# Nanobody variants against a Eurotiales hydantoinase/oxoprolinase N-terminal domain-containing protein

Target sequence: MATTGRGIRVAIDRGGTFTDCIGNPGTGKLEDDIVIKLLSEDPENYDDAPLEGIRRLLSKFTGRNIRRGNR

Starting nanobody, numbered sequentially along the chain: QVQLVESGGGLVQAGGSLRLSCAASGFTSPNPYVWWYRQAPGKEREWVAAITPSGAGTWYADSVKGRFTISRDNAKNTVYLQMNSLKPEDTAVYYCNVAAKNPYGYYDDYWGQGTQVTVSA

Computed backbone of the complex, before any changes:
Amino acid sequence: MATTGRGIRVAIDRGGTFTDCIGNPGTGKLEDDIVIKLLSEDPENYDDAPLEGIRRLLSKFTGRNIRRGNR
Amino acid sequence: QVQLVESGGGLVQAGGSLRLSCAASGFTSPNPYVWWYRQAPGKEREWVAAITPSGAGTWYADSVKGRFTISRDNAKNTVYLQMNSLKPEDTAVYYCNVAAKNPYGYYDDYWGQGTQVTVSA
Repeated sequence: MATTGRGIRVAIDRGGTFTDCIGNPGTGKLEDDIVIKLLSEDPENYDDAPLEGIRRLLSKFTGRNIRRGNR
Repeated sequence: QVQLVESGGGLVQAGGSLRLSCAASGFTSPNPYVWWYRQAPGKEREWVAAITPSGAGTWYADSVKGRFTISRDNAKNTVYLQMNSLKPEDTAVYYCNVAAKNPYGYYDDYWGQGTQVTVSA
């Protein structure tokens, strides 16, 4: 489970085909959790599904384009 | 049928105020995540604000903090963006972006058509 220091906690559930990236905004309300589903392997778009999931969640809650692995 | 309708855009002088609305319907989850984005001609789309389904969590871009307030009325399935102290650089098409739970339990993104905000000097 990966967490951020920005008030969004991120948990990763990597399967063989899909990786689920779960965002917990810290509101204490279950309805506020969000799940982003990524292909576990998509080398044309990202090198590491857990890191890409974290990047996408952080961008939605901070507005920053977090650096990708090959950029 | 999922539908998003932005409204409330218009022409306003600098220093003025507008309130944008994002009305969501057709979602299986009644209270979706909502973001506001904006895009000025020739520029990349810019994240503006976010609100959680419950309304308990909100986030703002640094460029709008203290001037814009995101809120929601879950009885009406509507999210608002109150924009105060408007500046010419706030001129853009404003889009709501909704994340709603699909039948498989994951969130999908949906986008509205946008509403134009023009701030004259």

Every structure and binding outcome discussed here is a computational prediction, not a measurement.

## Y33H, W59G and Y107S

In the starting nanobody, Tyr33 in CDR1 hydrogen-bonds to the target's Asp32 backbone and touches its Asp32, Ile34 and Phe61. Trp59 in CDR2 rests on target Pro25 and Phe61, and Tyr107 in CDR3 on target Ile34.

The variant ranks better and becomes the parent sequence. The pose shifts: His33 keeps the hydrogen bond, Gly59 gives up the tryptophan's packing, and Ser107 pairs backbone to backbone with target Val35. A small residue may let CDR3 approach this target strand, although the three changes share the credit.

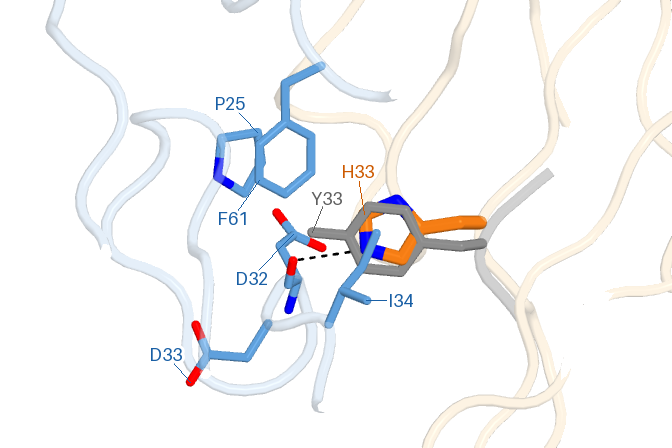
Y33H beside target Pro25, Asp32, Ile34 and Phe61, with the old side chain gray, the new one orange and target residues blue. The close-ups each come from a single predicted structure, whose polar contacts are dashed; a bond that most other predictions lack is treated as absent in the text.

## G105D and Y106G

In CDR3, Gly105 only grazes target Val35, while Tyr106 lies against target Asp20, Val35 and Lys37.

The result is a large predicted loss, with no reliable pose to inspect. Removing the ring probably costs packing, and moving the glycine may alter the loop's shape.

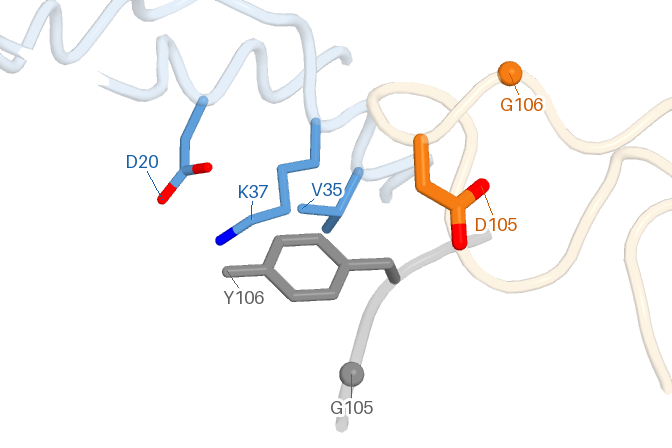
Y106G and G105D overlaid on the parent pose, near target Asp20, Val35 and Lys37.

## D109E

Asp109 in CDR3 forms a salt bridge with target Lys60.

Glutamate outperforms it in silico and is carried forward. The same bridge remains, so the contacts alone do not explain the gain. The extra methylene may let the carboxylate reach the lysine with less strain.

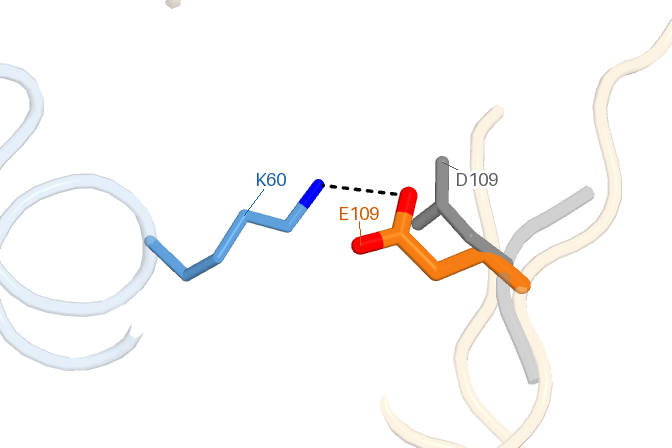
D109E next to target Lys60.

## S107L

The binder's Ser107 hydrogen-bonds to the backbone of target Val35, partly through its own backbone.

With leucine, the design ranks far worse and cannot be placed confidently on the target. This single change suggests that the position needs serine's small size, its hydroxyl, or both.

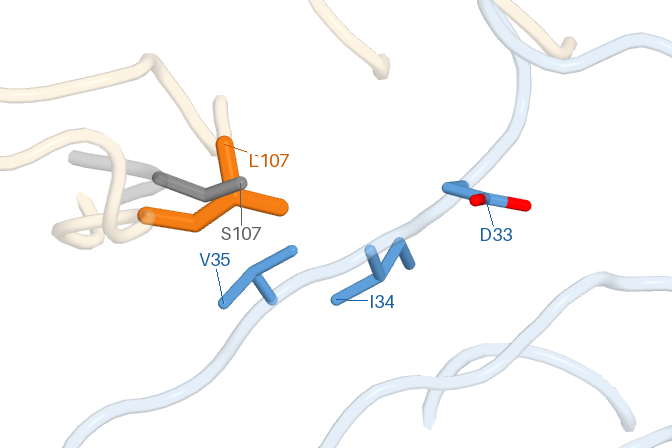
S107L with target Asp33, Ile34 and Val35.

## P30S, N31T and A99Y

Pro30 and Asn31 sit in CDR1 and Ala99 in CDR3. None has a consistent contact with the target.

Together the changes give a predicted gain, and all three enter the parent sequence. Ser30 and Thr31 still make no lasting contact, but Tyr99 reaches target Ile36 and Lys60. Binder Tyr106 also settles against target Phe18 and Leu39, losing a hydrogen bond to Asp20. The new ring plausibly fills space that alanine leaves empty, though its effect is not isolated.

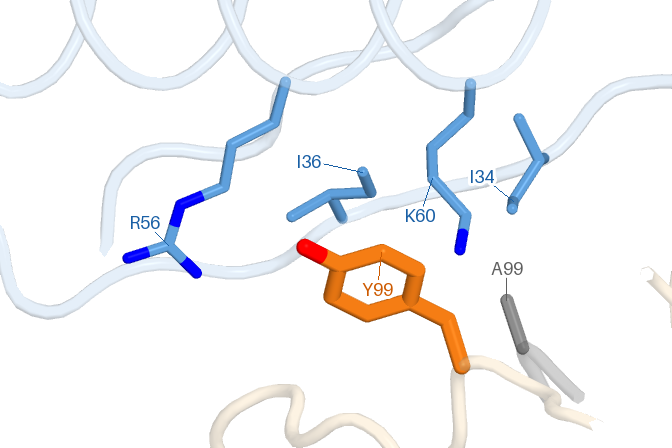
A99Y near target Ile34, Ile36 and Lys60, with the earlier binder overlaid on the new pose.

## S54K, A56H and S107F

In CDR2, Ser54 touches target Glu31 and hydrogen-bonds to Asp32, while Ala56 rests on target Thr27 and Lys29. Binder Ser107 now bonds to the backbone of target Lys37.

This variant is much less likely to bind, by the model. His56 gains a hydrogen bond to target Glu31, but Lys54 and binder Thr52 lose theirs to Asp32. Phe107 pairs with target Val35 instead of Lys37. Either disturbance could account for the loss.

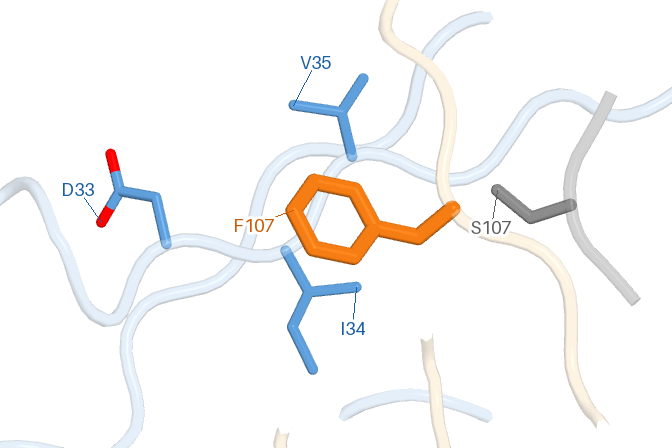
S107F near target Asp33, Ile34 and Val35, with the parent overlaid on the new pose.

## A50Y and G55S

Both positions are in CDR2. Ala50 touches target Met1, and Gly55 has no stable target partner.

The pair ranks better and is kept. Tyr50 lies against target Pro25 and Phe61, and binder Trp35 gains contact with Phe61 too, while Ser55 remains without a partner. The tyrosine covers the nonpolar patch that Trp59 touches in the starting nanobody, which makes it the likelier contributor.

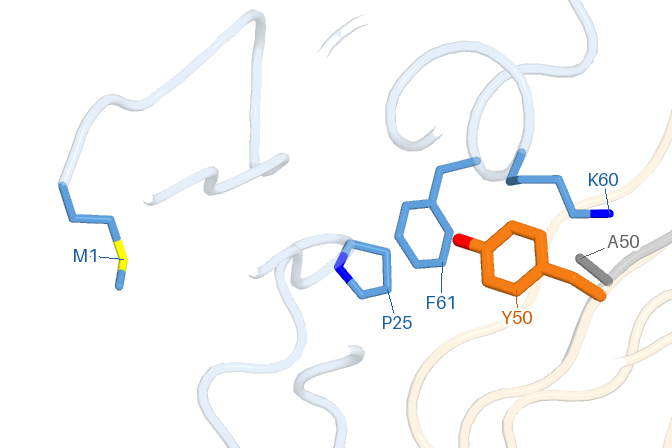
A50Y among target Met1, Pro25, Lys60 and Phe61.

## S54Y, Y104E and Y106L

Binder Ser54 hydrogen-bonds to target Asp32. In CDR3, Tyr104 just brushes target Phe18, and Tyr106 sits against Phe18 and Leu39.

The combination underperforms in silico. Leu106 keeps both contacts and adds target Lys37 and Leu38, whereas Glu104 touches nothing consistently. Tyr54 loses the bonds to Asp32, as does binder Thr52. Broader contact in CDR3 apparently cannot make up for a broken polar network in CDR2.

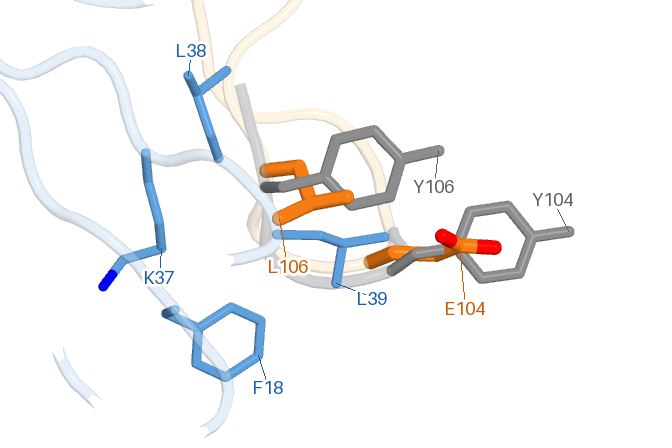
Y106L and Y104E beside target Phe18, Lys37, Leu38 and Leu39.

## Y50F, Y99D and G105S

Binder Tyr50 covers target Pro25 and Phe61, Tyr99 spans target Ile34, Ile36 and Lys60, and Gly105 skims target Phe18 and Lys37.

A large predicted loss follows. Phe50 preserves the tyrosine's packing, and Ser105 has no regular contact. Asp99 forms a salt bridge with Lys60 but leaves both isoleucines, and framework Tyr37 loses its hydrogen bond to that lysine. Another charge partner for Lys60 seems a poor trade for hydrophobic cover.

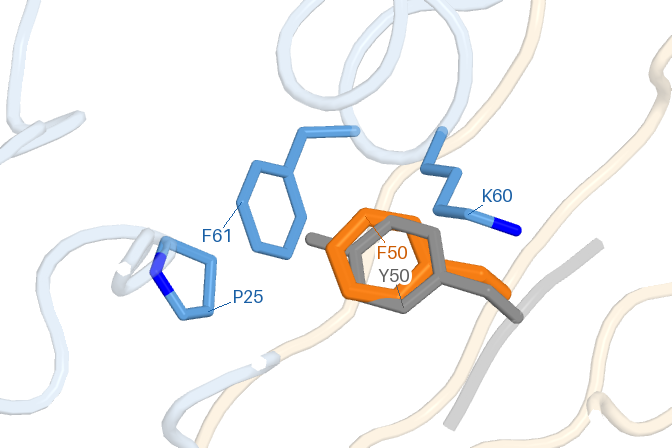
Y50F with target Pro25, Lys60 and Phe61.

## P53V and A56V

In CDR2, Pro53 leans on target Asp32, and Ala56 on target Thr27 and Lys29.

The double valine ranks far worse. Val53 makes a backbone hydrogen bond to Asp32 and Val56 keeps alanine's partners, so the contacts offer no clear explanation. Proline's rigidity may matter, or beta-branched side chains may suit this turn poorly.

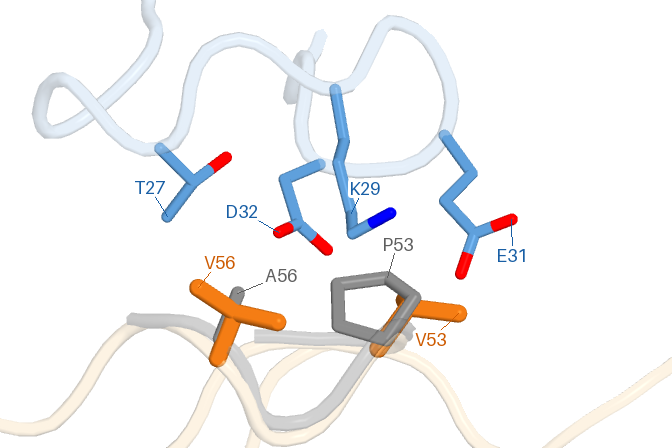
A56V and P53V near target Thr27, Lys29, Glu31 and Asp32.

## T52N, S54D and S107F

Binder Thr52 and Ser54 both hydrogen-bond to target Asp32, and Thr52 also touches Pro25. Ser107 pairs with the target's Lys37 backbone.

The model makes this variant much less likely to bind. In the shifted pose, Asn52 keeps a bond to Asp32 but leaves Pro25. Asp54 forms a salt bridge with target Lys29, yet loses Asp32 and sits near Glu31, where like charges probably repel. Phe107 again pairs with target Val35, suggesting that its bulk does not fit beside Lys37.

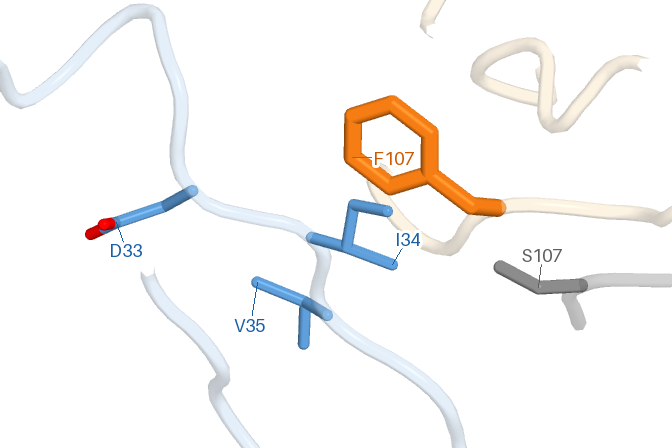
S107F beside target Asp33, Ile34 and Val35, with the parent superposed on the variant's pose.

## Y50A, Y99F and S107N

Binder Tyr50 contacts target Pro25 and Phe61, Tyr99 contacts target Ile34, Ile36 and Lys60, and Ser107 lies along target Ile36 and Lys37.

The variant underperforms by a wide margin in silico. Phe99 retains the tyrosine's partners, but Ala50 no longer reaches the target, and binder His33 and Trp35 lose Phe61. The pose moves, with Asn107 bonding to the target's Val35 backbone. Positions 50 and 107 are therefore the likelier causes.

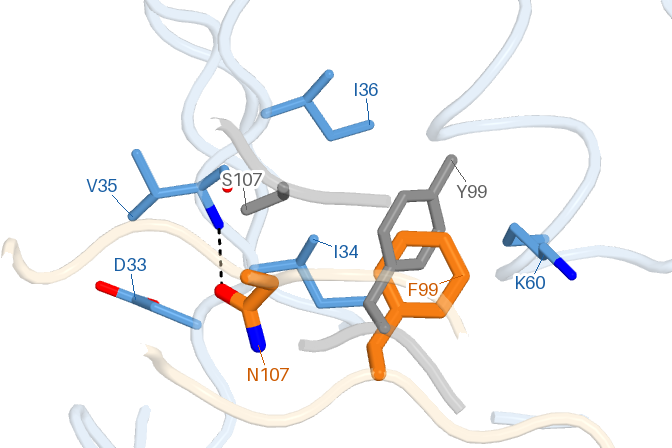
S107N and Y99F near target Ile34, Val35, Ile36 and Lys60, with the parent overlaid on the new pose.

## Y99D, K101D and G105Q

Of these CDR3 residues, only Tyr99 is well engaged, against target Ile34, Ile36 and Lys60. Lys101 and Gly105 make glancing contact around target Lys37.

This is a large predicted loss. Asp99 again swaps packing for a salt bridge to Lys60, and binder Tyr37 again loses its bond there. Asp101 and Gln105 contribute little contact. The repeated pattern supports a need for a ring at position 99, though neither variant tests Y99D alone.

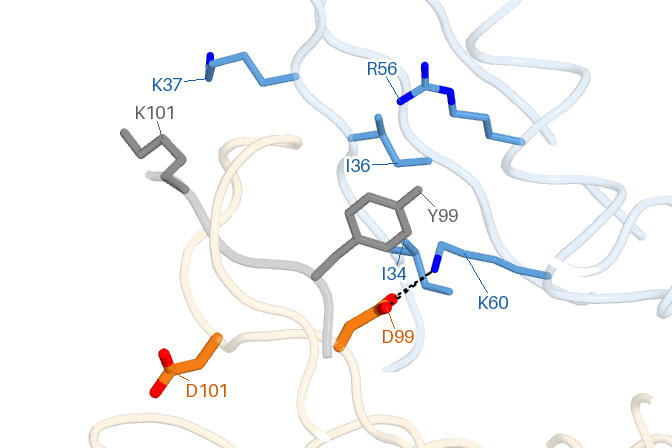
Y99D and K101D with target Ile34, Ile36, Lys37 and Lys60.

## P53N and S54Q

Binder Pro53 rests on target Asp32, while Ser54 hydrogen-bonds to it and touches Glu31.

The design ranks far below the parent sequence. Asn53 only grazes Glu31, Gln54 has no persistent contact, and binder Thr52 leaves target Pro25. Polarity alone appears insufficient: the turn probably needs a short hydrogen-bond donor held in the right place.

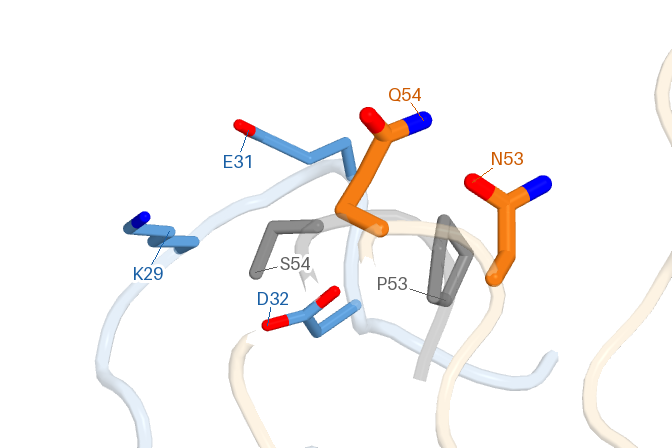
S54Q and P53N near target Lys29, Glu31 and Asp32.

## T52L and E109N

Binder Thr52 touches target Pro25 and hydrogen-bonds to Asp32, and Glu109 makes the salt bridge with target Lys60.

Binding becomes much less likely, by the model. Leu52 keeps the packing but has no hydroxyl for Asp32, and binder Ala56 lifts off target Thr27 and Lys29. Asn109 offers Lys60 only a neutral hydrogen bond. Each change plausibly weakens a polar anchor.

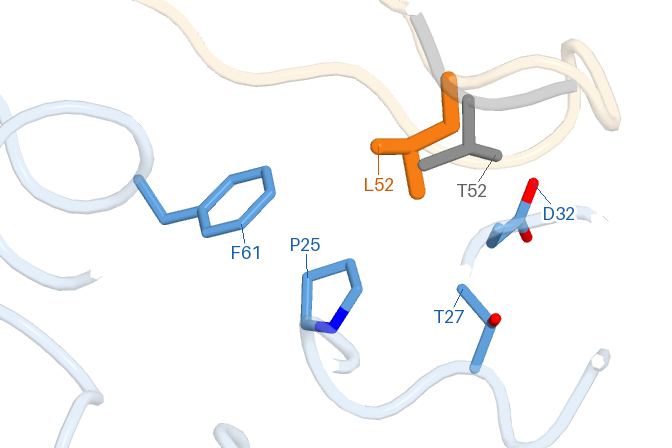
T52L among target Pro25, Thr27, Asp32 and Phe61.

## E109R

Here the only residue changed is binder Glu109, the salt-bridge partner of target Lys60.

Arginine ranks far worse. It puts a positive charge beside the lysine, and binder Ser107 loses its backbone pairing with target Lys37. Replacing attraction with repulsion likely loosens the neighbouring stretch of CDR3.

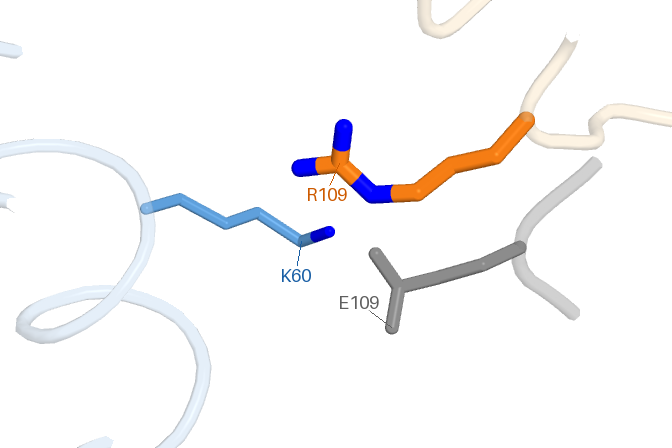
E109R next to target Lys60.

## T52N and G57N

In CDR2, Thr52 contacts target Pro25 and Asp32, while Gly57 lightly touches target Thr27 and Asp32.

The outcome is a large predicted loss. Asn52 still hydrogen-bonds to Asp32 but loses threonine's packing, and Asn57 adds only faint contact. Threonine may suit this site because it supplies both a hydroxyl and a methyl group, although replacing the glycine could also strain the loop.

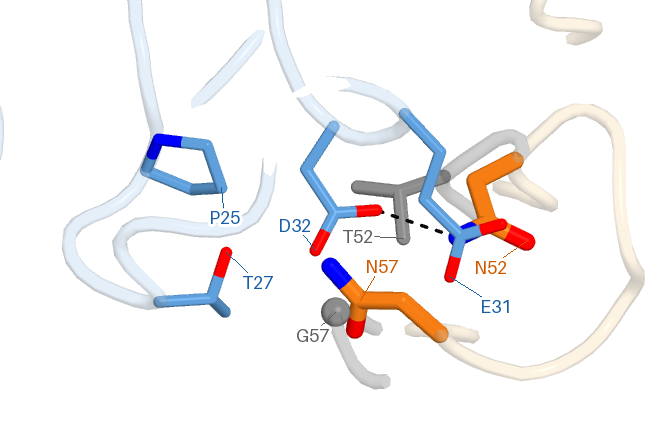
T52N and G57N near target Pro25, Thr27, Glu31 and Asp32.

## The final design and what the target favors

The best design is the A50Y and G55S variant, which also carries P30S, N31T, Y33H, W59G, A99Y, Y107S and D109E. It ranks far better than the start, and its predicted interface is confident.

Final sequence: QVQLVESGGGLVQAGGSLRLSCAASGFTSSTPHVWWYRQAPGKEREWVAYITPSSAGTGYADSVKGRFTISRDNAKNTVYLQMNSLKPEDTAVYYCNVYAKNPYGYSDEYWGQGTQVTVSA

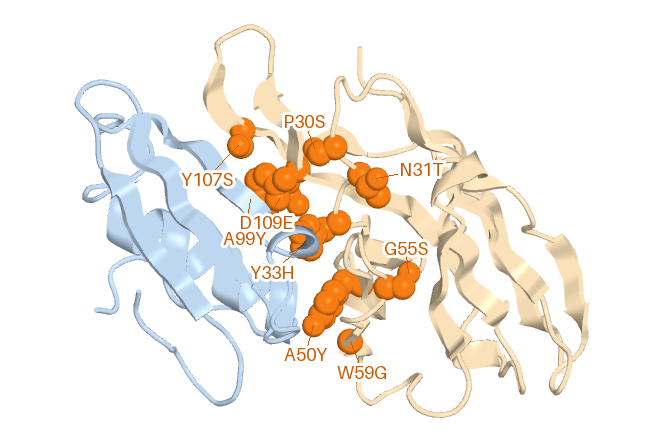
The final complex, with the target pale blue, the binder pale orange and side chains that differ from the start as orange spheres.

Around target Asp32, the predictions favor a compact CDR2 turn: Thr52 and Ser54 donate hydrogen bonds, with Pro53 between them and a small Ala56 nearby. Binder His33 holds the backbone of the same aspartate.

On the target's nonpolar patches, they favor aromatic cover: binder Tyr50 over Pro25 and Phe61, Tyr99 over Ile34 and Ile36, and Trp35 over Ile34 and Phe61. Binder position 106 appears to need a sizeable hydrophobic group for target Phe18 and Leu39, while position 107 does best with serine, bonded to the target's Lys37 backbone.

Target Lys60 is best matched by an acid at binder position 109, preferably glutamate. Binder Tyr37 and Asn97 add hydrogen bonds to the lysine, and Trp35 and Trp47 bond to its backbone.

The clearest things to avoid are leucine at 107 and a positive charge at 109, each tested alone. Combined changes also argue against other large residues at 107, bulky or charged residues at 54, replacing Thr52 or Pro53, aspartate at 99, and stripping the side chain from 50 or 106.